# Interface mutations in an antibody Fv designed against a bacterial lactonase family protein

Lactonase family protein target (possibly a single domain): MTISDADARPRAVLGYLPDGTTNLVFADAQGTSRAVVGVEPDGSTHALFSDRAGKIRTLVGVGADGVPSVSVLNENQGGGSPEAP

Starting Fv, numbered sequentially along each chain: VH: DVQLQESGPSLVKPSQTLSLTCSVTGDSVTRGYWSWIRKFPGNRLEYMGYVNDSGDAYYNPSLKSRISITRDTSKNQYYLDLNSVTTEDTATYYCANPSYNYWGQGTLVTVSA VL: DIVLTQSPATLSVTPGNSVSLSCRASQSVEHYLHWYQQKSHESPRLLIKFVVNLLSGIPSRFSGSGSGTDFTLSINSVETEDFGMYFCQQLNQNPITFGGGTKLEIK

Backbone model:
């Protein structure tokens, strides 16, 4: 399911990936995915928030083992470990 | 403790059907997506397909006419059948549920006259 | 099909140094890119999901970055157990495809 703006640009997409992950994706006017919420086949969950360049800046989730995580990434990080504010 | 184990022939002649079994212990084959992935000589990986939790299969279009992936929930197994093999199908075959990071140890299948 | 091109094909490094492995997609895969490691005589192991999401039990010296068509796997202070093959995988669209791999070896 796709919601488009007045210029027919996709802005919200509800669907699933080839691996069976279900997600809801919000894109900006330039087509960059900015917010994603998903459930993966192993039952883990995630929410991703990206900057205008598409770099992920916040990731929250609960793993298949039930362990929650929160990662806050600044533009100098390549991802991975959380950093205190 | 989840284990996946491939079993089947290590040598298959061209034009025959390659049949492999993945035996799963420690989790149910009805949960998640159960895949076959192969690694060719030269380290190229190919995602062949899966069977999902509803029993529906997805196949790589490059294999669609030749491939079948099925499961037997009573034996907790799933299967690969690849028809009309050629020497280009020589590879190490893995059964896997990559989302859970479950992998078999891999089985080398050689297709040779 | 989406082609993933990994470079370099082989990367030699002295343990303790840091490295970056490149994966380039033939068209945008957004953030639907995973990284796998495969050591000699072992099965592949998933390291990172969705560009940046490090799996539980994977050392924090591993990190991922990128978006769209250009992705990087970084290993800070390579350890001897890190040598082996590294593959990227896209799942933005069918068929799911892998990169050709980068071999990380001791210098």
């Amino acid at each position: 399911m796709t919601i488009s703006d007045a210029d027919a640009r996709p802005r919200a997409v509800l669907g699933y990936l080839p691996d069976g992950t279900t997600n809801l994706v919000f894109a900006d006017a330039q087509g960059t995915s900015r917010a994603v919420v998903g459930v993966e086949p192993d039952g883990s969950t995630h929410a991703l928030f990206s900057d205008r360049a598409g770099k992920i800046r916040t990731l929250v989730g609960v793993g298949a083992d039930g362990v929650p995580s929160v990662s806050v990434l600044n533009e100098n990080q390549g991802g991975g470990s959380p950093e205190a504010p | 403790d989840v284990q996946l184990q491939e079993s089947g022939p290590s040598l298959v002649k061209p034009s025959q059907t390659l049949s492999l079994t993945c035996s799963v212990t420690g989790d149910s084959v009805t949960r998640g997506y159960w895949s076959w992935i192969r690694k060719f000589p030269g380290n190229r990986l190919e995602y062949m397909g899966y069977v999902n939790d509803s029993g529906d299969a997805y196949y790589n279009p490059s294999l669609k006419s030749r491939i079948s992936i099925t499961r037997d929930t009573s034996k907790n197994q799933y299967y690969l059948d690849l028809n009309s093999v050629t020497t280009e199908d020589t590879a190490t075959y893995y059964c896997a549920n990559p989302s859970y990071n479950y992998w078999g140890q891999g089985t080398l299948v050689t297709v040779s006259a | 099909d989406i082609v993933l091109t990994q470079s370099p094909a082989t990367l030699s490094v002295t343990p303790g140094n840091s490295v970056s492995l490149s994966c380039r997609a033939s068209q945008s895969v957004e953030h639907y890119l995973h990284w796998y490691q495969q050591k000699s005589h072992e099965s592949p192991r998933l390291l990172i999901k969705f560009v940046v999401n490090l799996l539980s039990g994977i050392p924090s010296r591993f990190s991922g970055s990128g978006s769209g068509t250009d992705f990087t796997l970084s290993i800070n202070s390579v350890e001897t157990e890190d040598f082996g093959m590294y593959f990227c995988q896209q799942l933005n669209q069918n068929p799911i495809t892998f990169g050709g791999g980068t071999k990380l070896e001791i210098k």

All structures and effects described here were computed, and none was measured.

## Step 1: VL Y32R and K49G

The predicted affinity of the VL Y32R/K49G variant decreased, and the starting design remained the running best. Y32 in CDR-L1 had rested against target L17 and hydrogen-bonded to N23, while framework K49 had formed a salt bridge with target E40. The variant could not be placed reliably. Losing these interactions may have been costly, but neither mutation could be blamed alone.

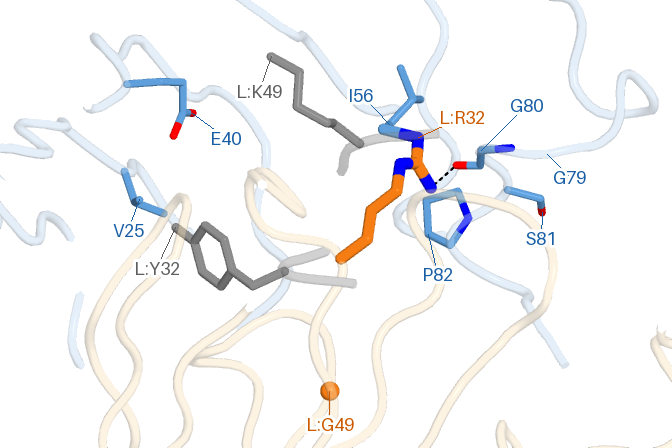
VL Y32R and K49G with target residues including V25, E40 and I56 (old side chains gray, new ones orange, target residues blue). The close-ups each come from a single predicted structure, whose polar contacts are dashed; the description keeps to bonds found in a majority of the models.

## Step 2: VL E30Q

The VL E30Q variant was predicted to bind about as well as the running best and was not kept. E30 in CDR-L1 had hydrogen-bonded to target S33. Glutamine can also accept such a bond, but the modelled pose was too uncertain to show whether it did.

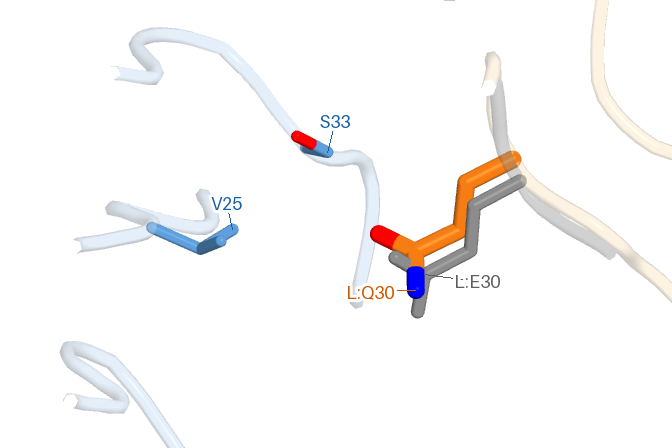
VL E30Q with target V25 and S33.

## Step 3: VH Y33H

In terms of predicted binding, VH Y33H was neither a gain nor a loss, and it was set aside. The CDR-H1 tyrosine had lain against target D19, G20 and P41. Histidine still met P41 and hydrogen-bonded to the D19 backbone, perhaps compensating for its smaller ring.

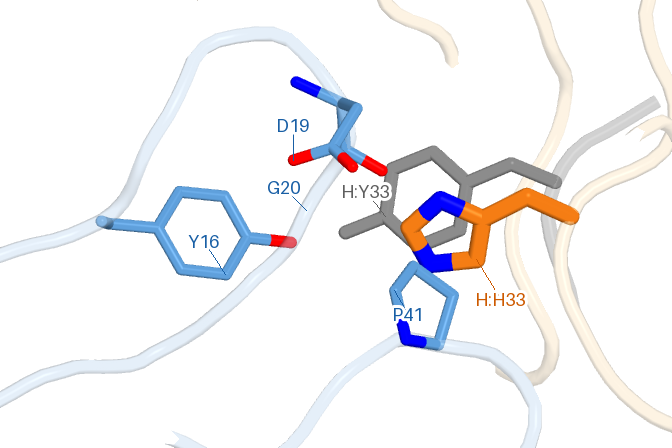
VH Y33H with target Y16, D19, G20 and P41.

## Step 4: VL L91P

Predicted affinity was maintained with VL L91P, which was not adopted. The CDR-L3 leucine had contacted target L17, whereas proline touched D19 instead. The hydrogen bond from VL E30 to target S33 also disappeared, suggesting that it was dispensable.

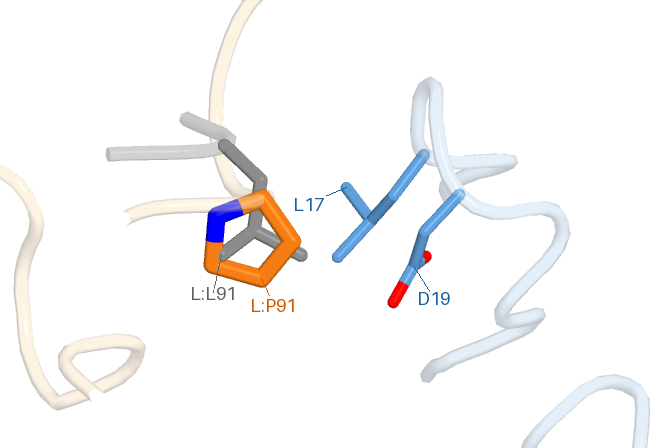
VL L91P with target L17 and D19.

## Step 5: VH S99Y

The VH S99Y variant was expected to bind the target about equally well and was not retained. The CDR-H3 serine had only grazed target D19, P41 and D42. Tyrosine pressed against these and E40 and hydrogen-bonded to D19, but a backbone hydrogen bond between VL G64 and target G79 was lost, possibly offsetting the gain.

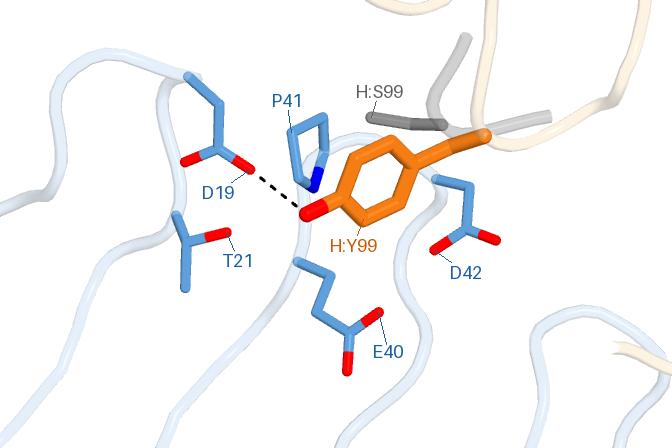
VH S99Y with target D19, T21, E40, P41 and D42.

## Step 6: VL I96M

For predicted binding, VL I96M was an improvement and became the running best. Both residues at this CDR-L3 position contacted target P18 and D19, and VH Y33 lost its contact with target P41. These contacts did not explain the gain, although flexible, unbranched methionine may have fitted the loop more closely.

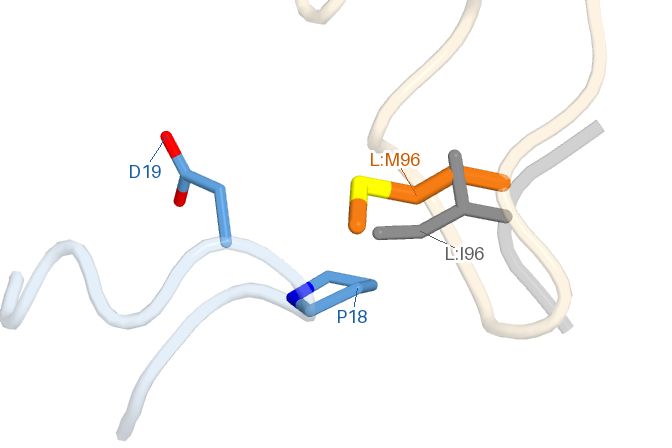
VL I96M with target P18 and D19.

## Step 7: VH S99G

The computed affinity of the VH S99G variant held steady, so the running best was unchanged. Serine now lay against target P41, whereas glycine only brushed P41 and D42. VL L91 regained contact with target L17, which may have balanced the loss.

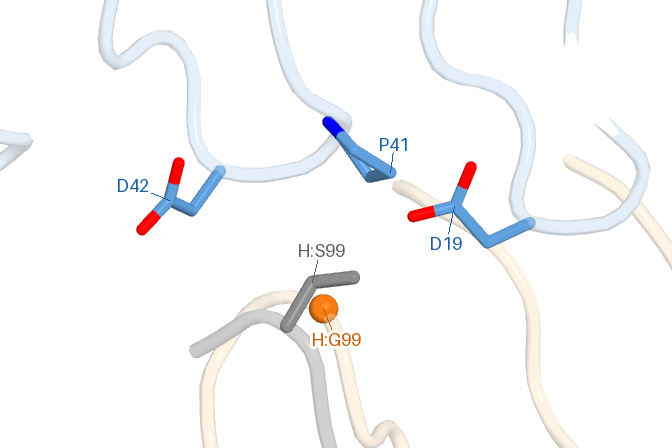
VH S99G with target D19, P41 and D42.

## Step 8: VH Y33V and VL F50Y

The variant combining VH Y33V and VL F50Y was predicted to bind worse and was discarded. VH Y33 had covered target D19 and G20, and VL F50 in CDR-L2 had leaned on target E40 and H46. No reliable pose emerged, and the effects of removing one ring and adding a hydroxyl to the other could not be separated.

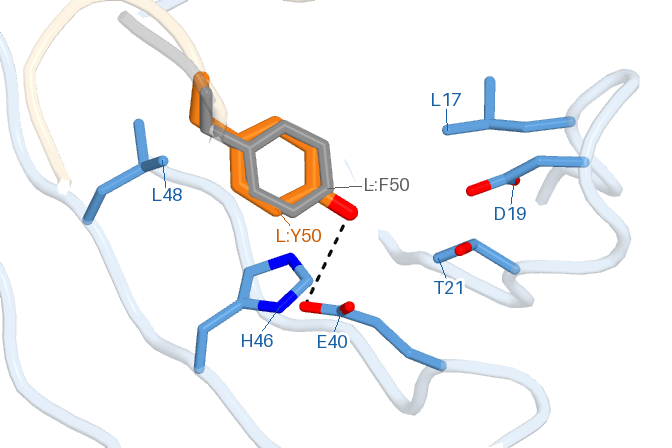
VL F50Y with target L17, D19, T21, E40, H46 and L48.

## Step 9: VL N53K

In predicted binding, VL N53K improved on the running best and was carried forward. The CDR-L2 asparagine had contacted target L59. Lysine kept that contact while forming a salt bridge with E40 and a hydrogen bond to S44, so its reach and positive charge probably suited this acidic strand surface. VL S56 also gained a hydrogen bond to target D65.

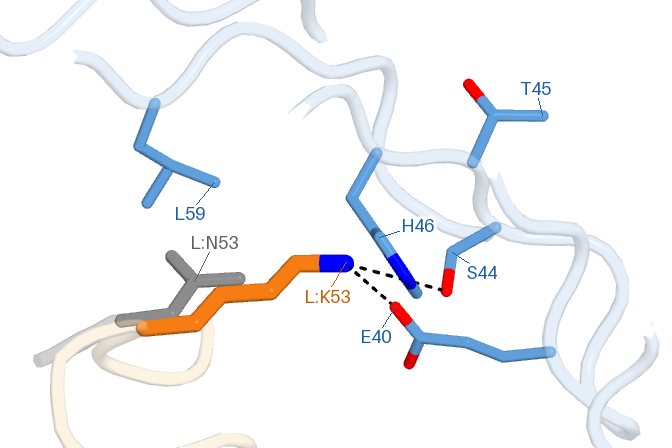
VL N53K with target E40, S44, T45, H46 and L59.

## Step 10: VH S99G

With VL K53 now present, VH S99G increased the predicted affinity and was kept. Serine's contact with target P41 again gave way to a glancing approach to P41 and D42, and VL S67 lost contact with target G54. The contacts did not account for the gain. Glycine may have relaxed CDR-H3, but step 7 suggested that any benefit depended on context.

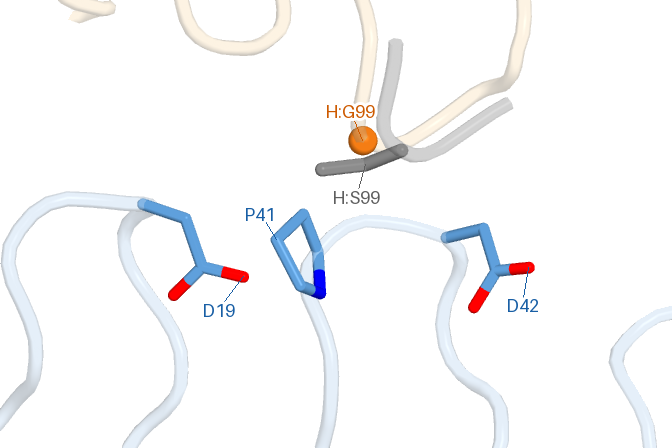
VH S99G with target D19, P41 and D42.

## Step 11: VH Y33R and VL L91I

The variant with VH Y33R and VL L91I was predicted to bind better and became the running best. Where tyrosine had covered target D19 and G20, arginine lay along Y16 and D19 and hydrogen-bonded to Y16 and the P18 backbone. VL I91 kept leucine's contacts with target L17 and D19. The gain came despite lost hydrogen bonds from VH Y50 to the target P18 backbone and from VL S56 to target D65, and a lost salt bridge from VL K49 to target D42. Arginine's long, donor-rich side chain plausibly suited this loop, but neither mutation was tested alone.

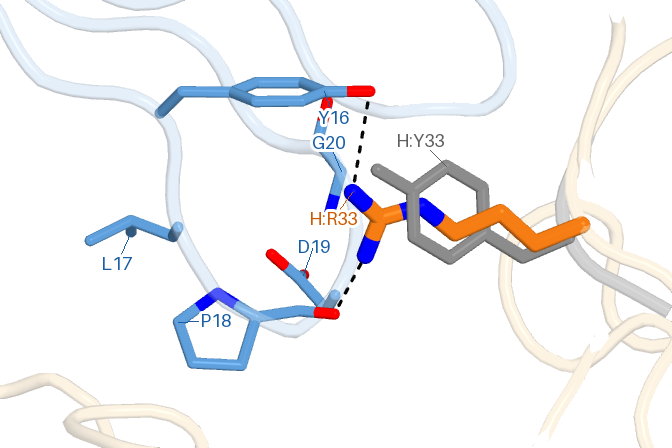
VH Y33R with target Y16, L17, P18, D19 and G20.

## Step 12: VH Y100K

In terms of modelled binding, VH Y100K was an advance and was retained. The CDR-H3 tyrosine had contacted target P41 and D42 and hydrogen-bonded to the P41 backbone. Lysine touched only D42, while VH R33 gained a hydrogen bond to the target L17 backbone. That bond, or positive charge near D42, may have helped, although lysine formed no salt bridge.

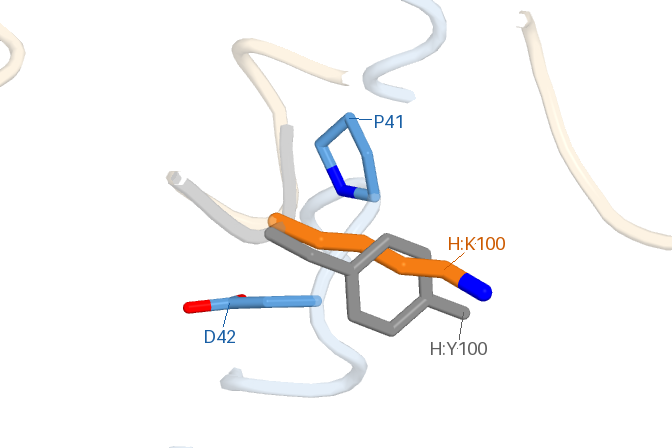
VH Y100K with target P41 and D42.

## Step 13: VL S56R

Predicted affinity was maintained with VL S56R, which was not carried forward. The CDR-L2 serine had scarcely reached target D65, whereas arginine lay against it and formed a salt bridge. The costs of shedding water and immobilizing a long side chain may have cancelled the attraction.

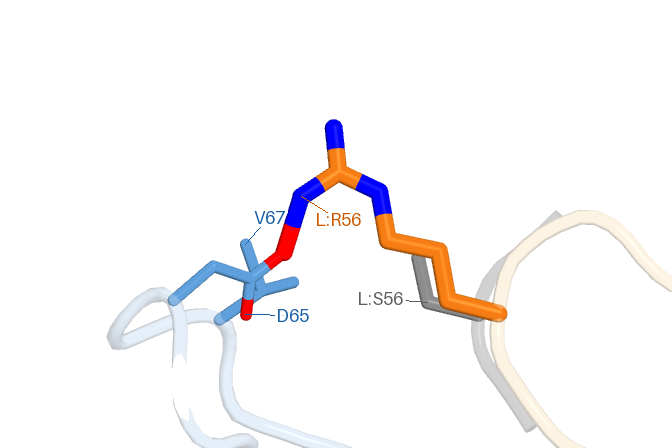
VL S56R with target D65 and V67.

## Step 14: VL F50T

The VL F50T variant was expected to bind less well and was dropped. Phenylalanine had rested on target E40 and H46, but threonine merely skimmed L48 and I56. VH R33 and VL I91 both lost their interactions with target L17. Contact between VL H31 and target L48, and a restored salt bridge from VL K49 to target D42, apparently could not make up for the missing ring.

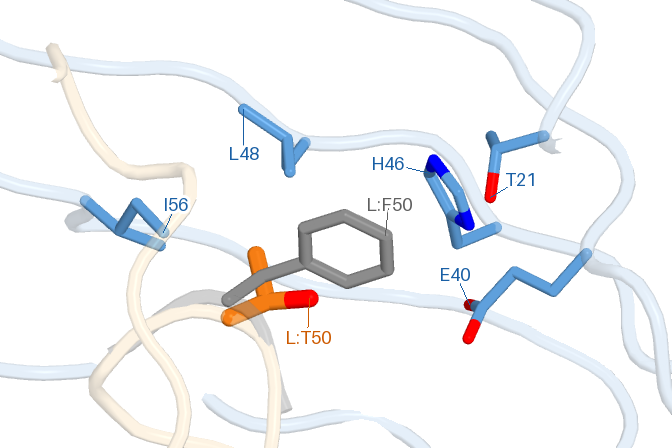
VL F50T with target T21, E40, H46, L48 and I56.

## Step 15: VL I91V

For predicted binding, VL I91V was level with the running best and was not kept. The shorter valine retained target D19 but lost L17. VH R33 lost its hydrogen bond to target Y16 and contact with D19, and VH K100 left target D42. New interactions may have compensated: VL H34 hydrogen-bonded to target D19, and VL F50 and K53 settled against target T21 and E40, respectively.

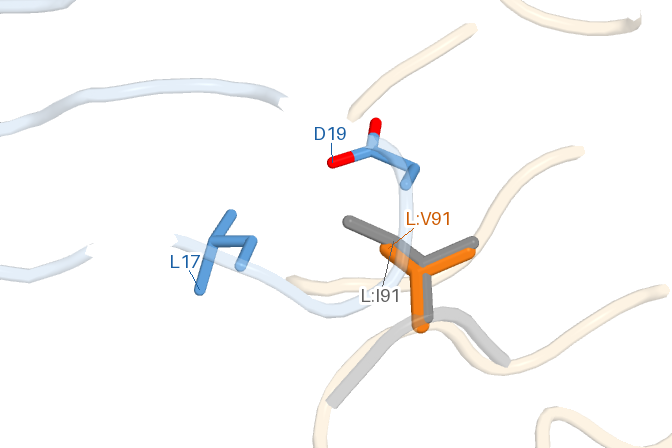
VL I91V with target L17 and D19.

## Final design and target preferences

The best design came from step 12 and carried VH Y33R, S99G and Y100K with VL N53K, L91I and I96M. It had a confidently modelled interface and was predicted to bind far better than the starting Fv.

Final sequences: VH: DVQLQESGPSLVKPSQTLSLTCSVTGDSVTRGRWSWIRKFPGNRLEYMGYVNDSGDAYYNPSLKSRISITRDTSKNQYYLDLNSVTTEDTATYYCANPGKNYWGQGTLVTVSA VL: DIVLTQSPATLSVTPGNSVSLSCRASQSVEHYLHWYQQKSHESPRLLIKFVVKLLSGIPSRFSGSGSGTDFTLSINSVETEDFGMYFCQQINQNPMTFGGGTKLEIK

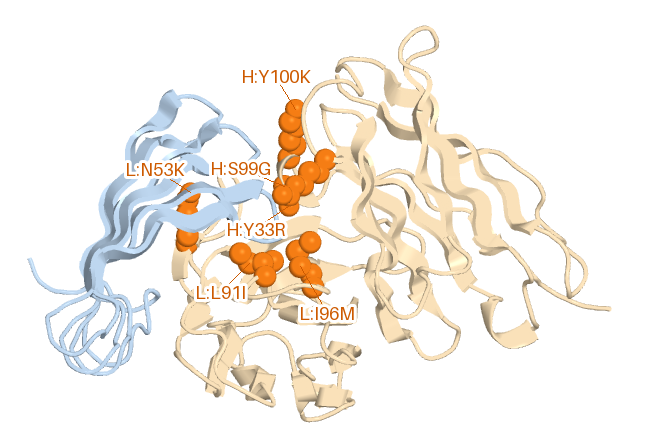
The final complex, with the target in pale blue, the Fv in pale orange and the mutated side chains as orange spheres.

Around target Y16 to G20, the predictions favored nonpolar packing from CDR-L3, with methionine at VL 96 and some latitude at VL 91. They also favored a long hydrogen-bond donor, VH R33, though only as tested alongside VL I91. VL Y32 bridged target L17 and N23.

Around target E40 and D42, the predictions favored lysines at VL 53 and VH 100, with VL K49 retained and the ring of VL F50 against target E40 and H46. Glycine at VH 99 helped in one background, whereas added bulk there brought no gain.

The predictions argued against shrinking VL F50 to threonine and against the pairs VL Y32R/K49G and VH Y33V/VL F50Y. Positive charge was favored near target E40 and D42, but an added salt bridge to target D65 offered no predicted advantage.